A minibinder for an Asgard AdoMet activation domain

Our starting design is a 71-residue minibinder that lays two helices against its target, an AdoMet activation domain-containing protein from the Asgard group. All structures here are models, and every gain, loss or tie in binding is computed rather than measured.

Target sequence: MKIIETIPFQLPIQEILQLLTSAKGREEQKEPPKSLLTEVEKLLEFAKPFIKPKALYDFFPSQQLSPRFLFTKAEGTILCVCTIGKALEEESNKLINKGELSQAVILDAIASCAAEAVAEESYQIICKEIGAKFPGRKFTHRFSPGYCRWPLEEGQRTIFNLLPAEKIDVRLTSSFLMIPQKSISFAVNVGLEIDPLLGLRECHTCDLLNCSFRRE

Starting binder: GVRELKELIEILETLIENLEDKVEEARERGEENSPQNLKNVWFLRRLQKDLKEVRAEYREAMKRNGLSPDQ

This is the structural model for those sequences.
């Protein structure tokens, strides 16, 4: 079990704008209003000190994990929980309480992008470390409970029973959602004969928080 | 001022259009009751109300500055 507290990540403003603007009828957006771009830039600078990334992970024998179709042929599976902390979502709640709803929507999108960026950077750090210990192994993309045909309850129970996520201040609700809300749990399979596209082929659903900008 | 109200209208219209699309996508995928979609619906309804009020405020501000639609 390891905790990562230094997770460098980038928040490209174009990814935030993609979450905030309609793509209906086009592969690419019409240019967003200048007023929206200015507001996003301002809120991004405001958000930075409230992003507190942490990740917790460990490596497990894949044969003990279910459902079997997700873990068959894997030698081992990385399980990870990561978060940007609660501070930014608390600021969004303050904006809601003040009636500044457009700003709250924008801040929520920024937080979603940050959480995804932290998960991706954690994935890269972890795969580099495990790959150094086990040369020649392949890694899947990230796949998560509630997506990729991994049932939410079963997947979250597995991850949170095996990882002490409270050490990074992440817990489950009775509905198997995470607190703080801008947290991500995921798995990565490791092995010689794994399908490296697991997670991409099974993911036909993208919400704002986890997969929406990866579908393209 | 009038400029700030117009800018807010542009932002609200953009966010509302996006939320409408996301809510429709969730309906199409059978995910209407997902926590994210419930949040999106809540935001959408509140922003629609805000837009109506801001548009009314914009019209009054234009009138007070001598900038009616016929001018």
């Amino acid at each position: 079990m390891k905790i990562i507290e230094t997770i460098p990540f980038q928040l490209p403003i174009q990814e935030i704008l993609q979450l905030l603007t309609s793509a209906k009828g086009r592969e690419e957006q019409k240019e967003p209003p200048k007023s929206l771009l200015t507001e996003v830039e301002k809120l991004l600078e405001f958000a930075k000190p409230f992003i507190k990334p942490k990740a917790l992970y460990d490596f497990f024998p894949s044969q003990q994990l279910s459902p079997r179709f997700l873990f068959t042929k894997a030698e081992g599976t990385i399980l990870c929980v990561c978060t940007i902390g609660k501070a930014l979502e608390e600021e969004s709640n303050k904006l809601i309480n003040k009636g500044e709803l457009s700003q709250a929507v924008i801040l929520d999108a920024i937080a979603s992008c940050a959480a995804e960026a932290v998960a991706e950077e954690s994935y890269q750090i972890i795969c580099k470390e495990i790959g150094a210990k086990f040369p020649g192994r392949k890694f899947t993309h990230r796949f998560s409970p509630g997506y990729c045909r991994w049932p939410l309850e079963e997947g979250q129970r597995t991850i949170f029973n095996l990882l002490p996520a409270e050490k990074i201040d992440v817990r489950l609700t009775s509905s198997f959602l995470m607190i703080p809300q801008k947290s991500i749990s995921f798995a990565v399979n490791v092995g010689l004969e794994i399908d490296p596209l697991l997670g991409l082929r099974e993911c036909h659903t993208c919400d704002l928080l986890n997969c929406s900008f990866r579908r393209e | 001022g009038v400029r700030e109200l117009k800018e807010l209208i542009e932002i609200l219209e953009t966010l509302i259009e996006n939320l409408e699309d996301k809510v429709e996508e969730a309906r199409e995928r059978g995910e209407e009751n997902s926590p994210q979609n419930l949040k999106n619906v809540w935001f959408l309804r509140r922003l629609q109300k805000d837009l109506k009020e801001v548009r009314a405020e914009y019209r009054e501000a234009m009138k007070r500055n001598g900038l009616s639609p016929d001018q």

On the binder's first helix, E7, E10, I11 and T14 cover the target's P33, S35 and L36. Further along, L15 sits among target L20, S102, V105 and I106, while E17, N18 and D21 follow the stretch from target L19 to K24. On the second helix, W42, F43, R46 and L47 cover a nonpolar patch formed by target I96, L101, A104 and V105. Binder K39 makes a salt bridge with target D108, and binder P35 rests against target L177.

Q: What is the predicted effect of L15V on binding?

A: Negative, and strongly so. With valine, the model cannot place the binder reliably. The shorter, branched side chain probably fails to fill the space that leucine occupies among target L20, S102, V105 and I106. We keep leucine.

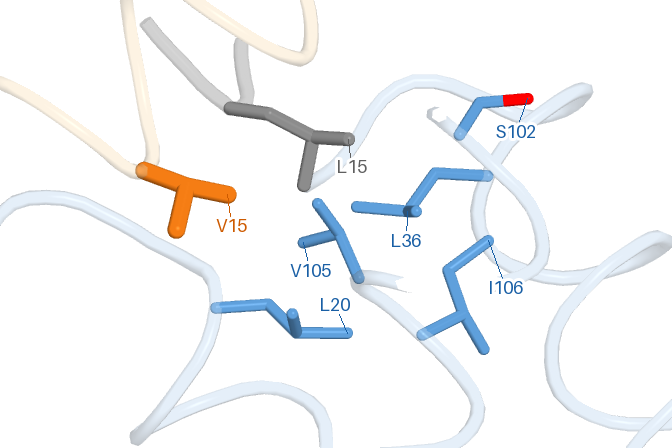
L15V beside target L20, L36, S102, V105 and I106, with the old side chain gray, the new one orange and target residues blue. Each close-up shows one of several predicted models, with close polar atoms joined by dashes; only those that persist from model to model count as bonds in the text.

Q: Is L12E expected to cost us anything in binding?

A: Yes, a great deal. Leucine here on the first helix only grazes target S102. With glutamate the binder docks differently, and E12 pairs with target K182 while lying near the like-charged D108. The new charge may favor a poorer arrangement, so we leave it behind.

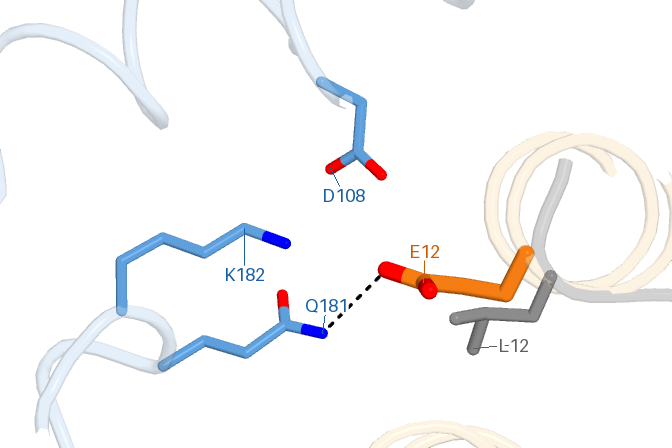
L12E near target D108, Q181 and K182, with the old binder laid onto the new pose.

Q: With L15M, is modelled binding increased, decreased or unchanged?

A: Greatly decreased, and again no dependable pose emerges. Methionine is nonpolar too, but longer and more flexible. Taken with valine, this suggests that the site around target L20 and V105 needs leucine's shape as well as its oiliness. The starting design stays.

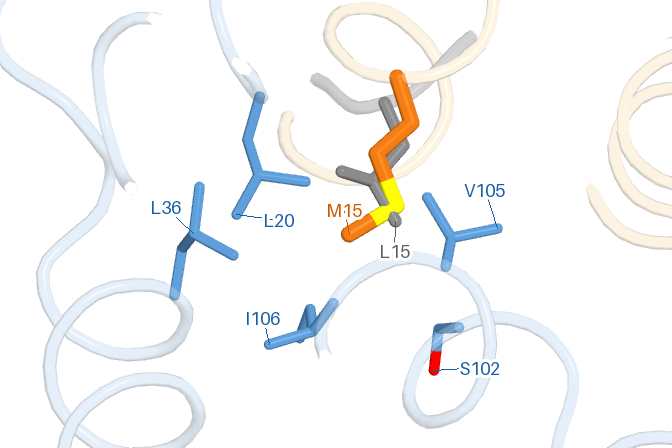
L15M among target L20, L36, S102, V105 and I106.

Q: Against the best design so far, does E17P improve predicted binding?

A: Yes, it does. Glutamate lies against target S22, whereas proline only brushes A23 and R26. Its neighbors on the first helix rearrange: T14 gains contact with target T21 as N18 loses it, N18 replaces D21 as a hydrogen-bond partner of target S22, now through its backbone, and D21 meets target A23. Proline often bends a helix, and a small adjustment may suit this target loop. We carry E17P forward.

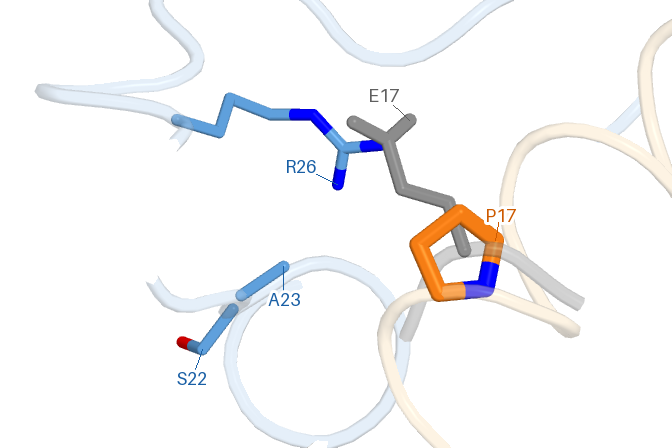
E17P alongside target S22, A23 and R26.

Q: What consequence does L47F have for computed binding?

A: It becomes much weaker. Leucine on the second helix lies against target L101 and V105, and phenylalanine keeps both while adding S102. The contacts alone do not explain the loss, though a rigid ring may be too bulky here. Leucine remains.

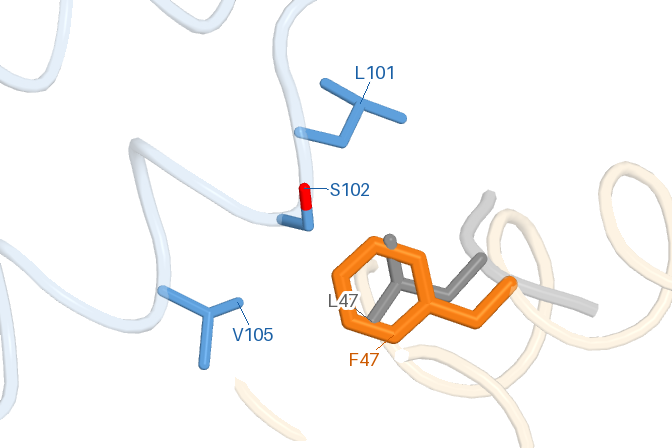
L47F against target L101, S102 and V105.

Q: Would K39M be worth keeping for binding purposes?

A: No, predicted binding falls sharply. Lysine bridges to target D108 and hydrogen-bonds to Q181, though it sits near the positive K182. Methionine makes only faint contact with D108, and the loop contacts gained with E17P revert. The lost polar bonds are a tempting explanation, but one substitution cannot establish that.

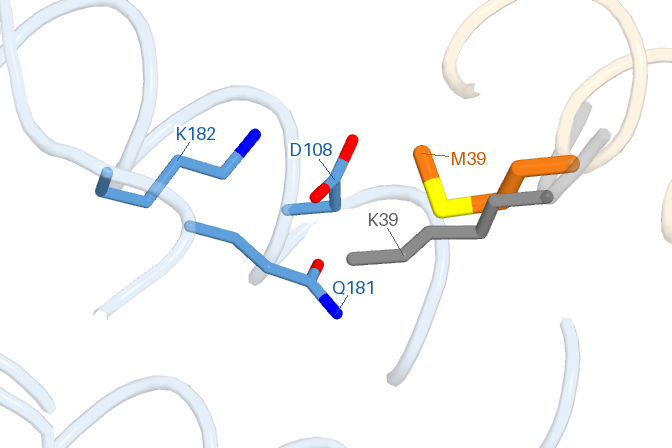
K39M near target D108, Q181 and K182.

Q: What is the modelled effect of E10W?

A: Negative, by a wide margin. Binder E10 hydrogen-bonds to target S35. Tryptophan gives up that bond and, for all its size, hardly meets P33 or S35, so it seems to offer little in exchange. We keep glutamate.

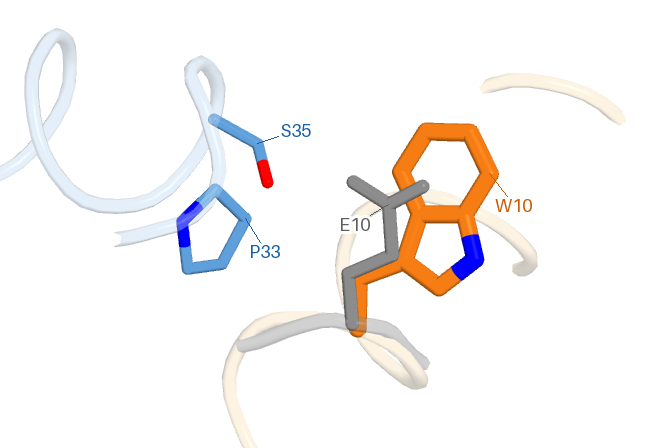
E10W beside target P33 and S35.

Q: Does L12P cost us any predicted binding?

A: No, binding holds about level. Like leucine, proline just skims target S102, while binder E10 picks up target P33 and binder L47 picks up S102. Leucine itself therefore seems dispensable, which points toward charge as the trouble with L12E. Without a gain, L12P is not adopted.

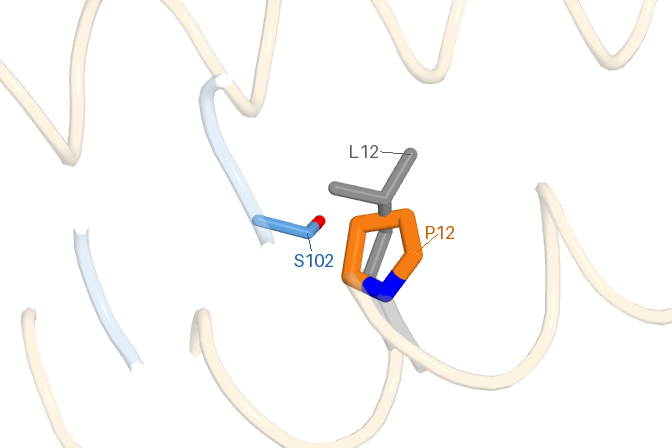
L12P near target S102.

Q: Does D21W leave computed binding increased, decreased or unchanged?

A: Essentially unchanged. Aspartate touches target A23 and K24 and hydrogen-bonds to the K24 backbone. Tryptophan loses that bond but spreads over S22, A23, K24 and L209. The wider contact may simply offset the missing bond, and we stay with aspartate.

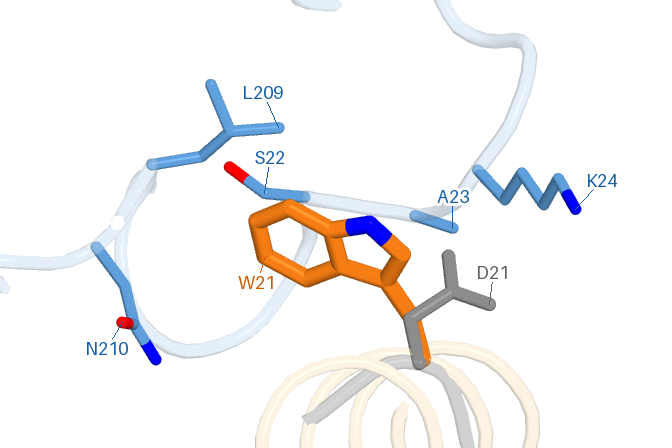
D21W with target S22, A23, K24, L209 and N210.

Q: Compared with the best design so far, does L47I improve predicted binding?

A: No, the two are on a par. Isoleucine keeps target L101 and lets go of V105. Set beside phenylalanine, this suggests that a modest aliphatic side chain against L101 is enough. We retain leucine.

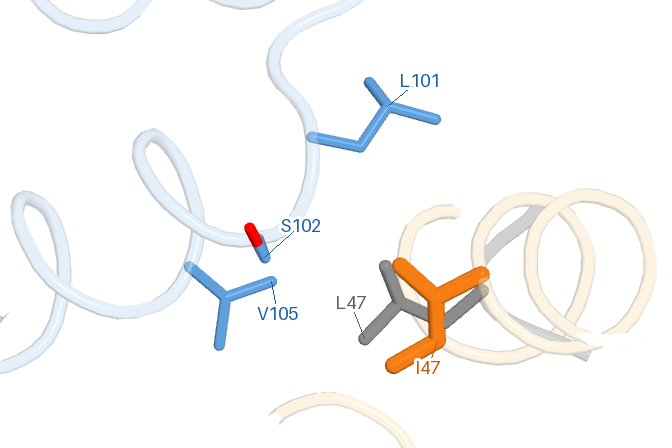
L47I beside target L101, S102 and V105.

Q: What does E10N do to modelled binding?

A: It makes it far weaker. Asparagine is polar, but shorter and uncharged, and it only glances off target P33 and S35. The loop contacts gained with E17P also disappear. Both replacements for E10 lose the hydrogen bond to S35, so that bond probably matters, and glutamate stays.

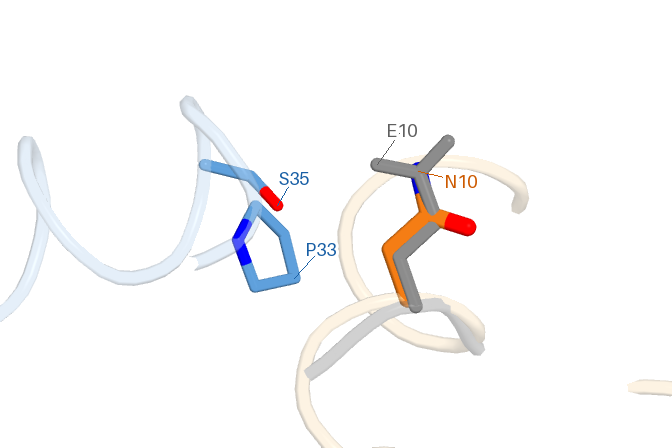
E10N near target P33 and S35.

Q: If we tried I11S, would it be worth keeping?

A: No, binding is predicted to drop steeply. Isoleucine nestles against target S35 and L36, which the small, polar serine scarcely reaches. Binder E10 gains target P33, but the loop contacts return to their starting pattern. Losing nonpolar cover over L36 is the likely cause.

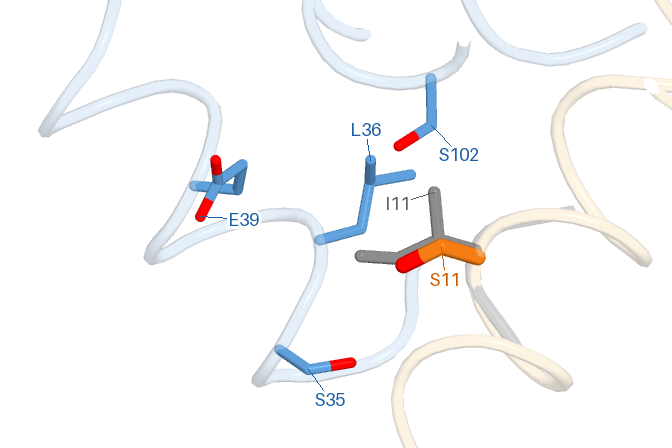
I11S with target S35, L36, E39 and S102.

Q: What is the computed effect of K39E?

A: Neutral. The bonds to target D108 and Q181 vanish, glutamate finds no lasting partner, and the loop contacts revert just as with methionine. Neither the lost bonds nor that reversion can therefore account alone for the K39M result. Perhaps this polar neighborhood accepts either charge more readily than an oily group, but the contacts do not settle it. We keep lysine.

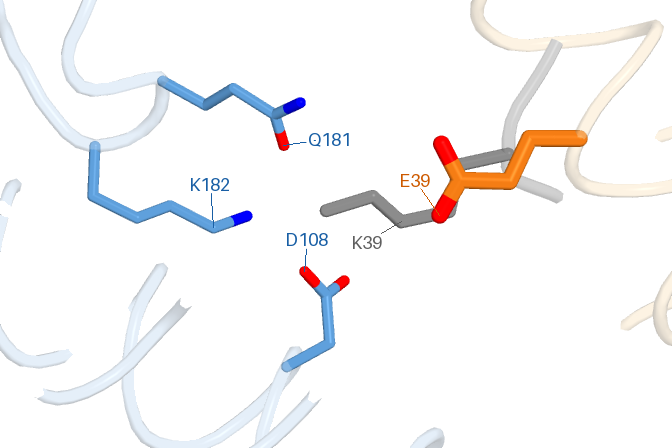
K39E near target D108, Q181 and K182.

Q: Is there any predicted cost to L8H?

A: No, it gains binding. Both leucine and histidine at this first-helix position make only slight contact with target S102, and elsewhere binder D21 loses its hold on target A23 and K24. These contacts do not explain the improvement. L8H joins E17P in the best design so far.

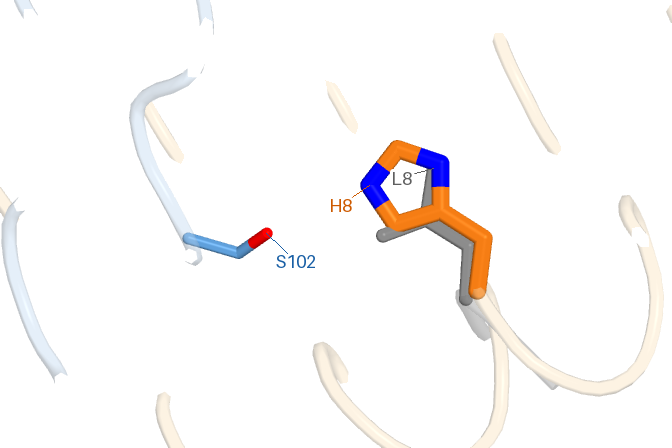
L8H near target S102.

Q: With T14V, is expected binding increased, decreased or unchanged?

A: About unchanged. Valine has nearly threonine's shape and meets the same target residues, T21, P33 and L36, while binder D21 regains A23 and K24. Shape appears to count for more here than the hydroxyl group. Threonine stays.

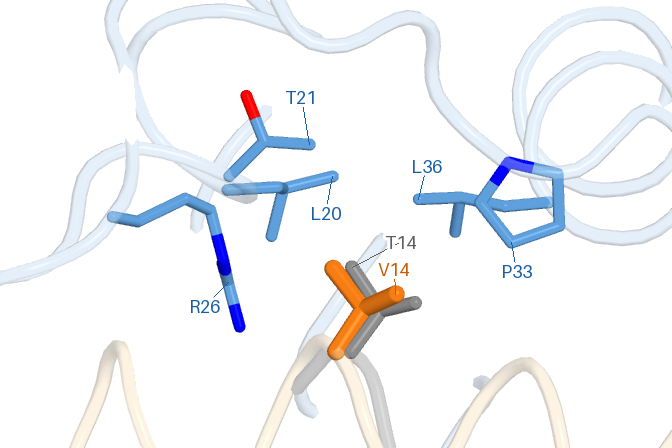
T14V among target L20, T21, R26, P33 and L36.

Q: Does E28D improve computed binding over the best design so far?

A: No, it is much the same. Neither side chain at this first-helix position holds a persistent contact with the target, so shortening it while keeping the charge presumably changes little. We keep glutamate.

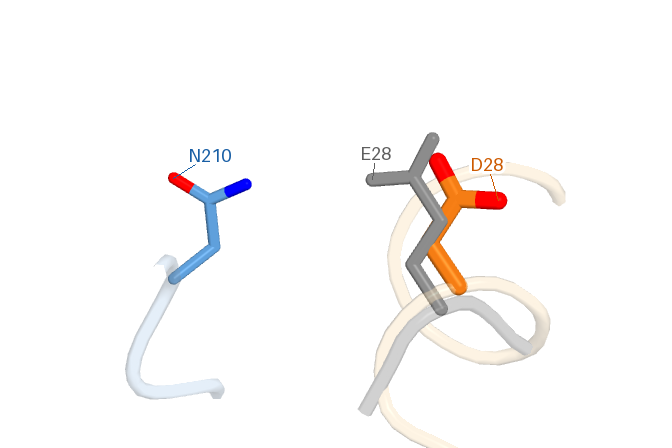
E28D shown with target N210.

The best design after all these steps is L8H+E17P. It is predicted to bind far better than the start, and its modelled interface is confident.

Final binder: GVRELKEHIEILETLIPNLEDKVEEARERGEENSPQNLKNVWFLRRLQKDLKEVRAEYREAMKRNGLSPDQ

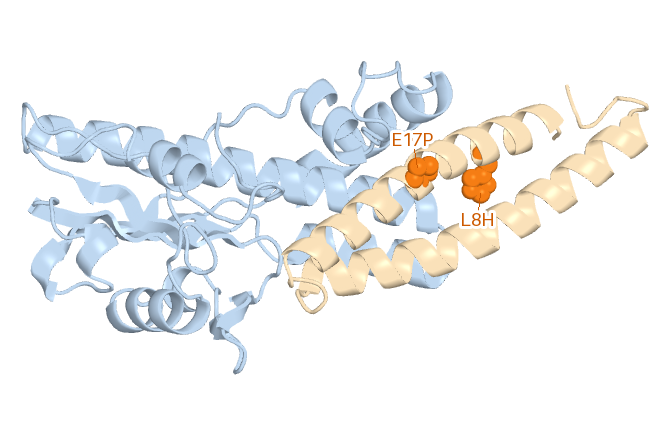
The final complex, with the target pale blue, the binder pale orange and the side chains that differ from the start as orange spheres.

What does this target want from a binder? On the first helix, the predictions favor leucine at 15 against target L20 and V105, a substantial nonpolar side chain at 11 against L36, and glutamate at 10 to reach S35. Threonine or valine serves at 14. They also favor proline at 17 and histidine at 8, although neither makes much direct contact.

On the second helix, they favor leucine or isoleucine at 47 against target L101, and either lysine or glutamate over methionine at 39. Binder W42, F43 and R46 cover the target's nonpolar patch, binder N18 and K22 hydrogen-bond to the backbone of target L19, and binder Q36 bonds to target D108 and K182, but none of these was varied. Positions 21 and 28 tolerate the substitutions tried. The predictions argue against valine or methionine at 15, serine at 11, tryptophan or asparagine at 10, glutamate at 12 and phenylalanine at 47.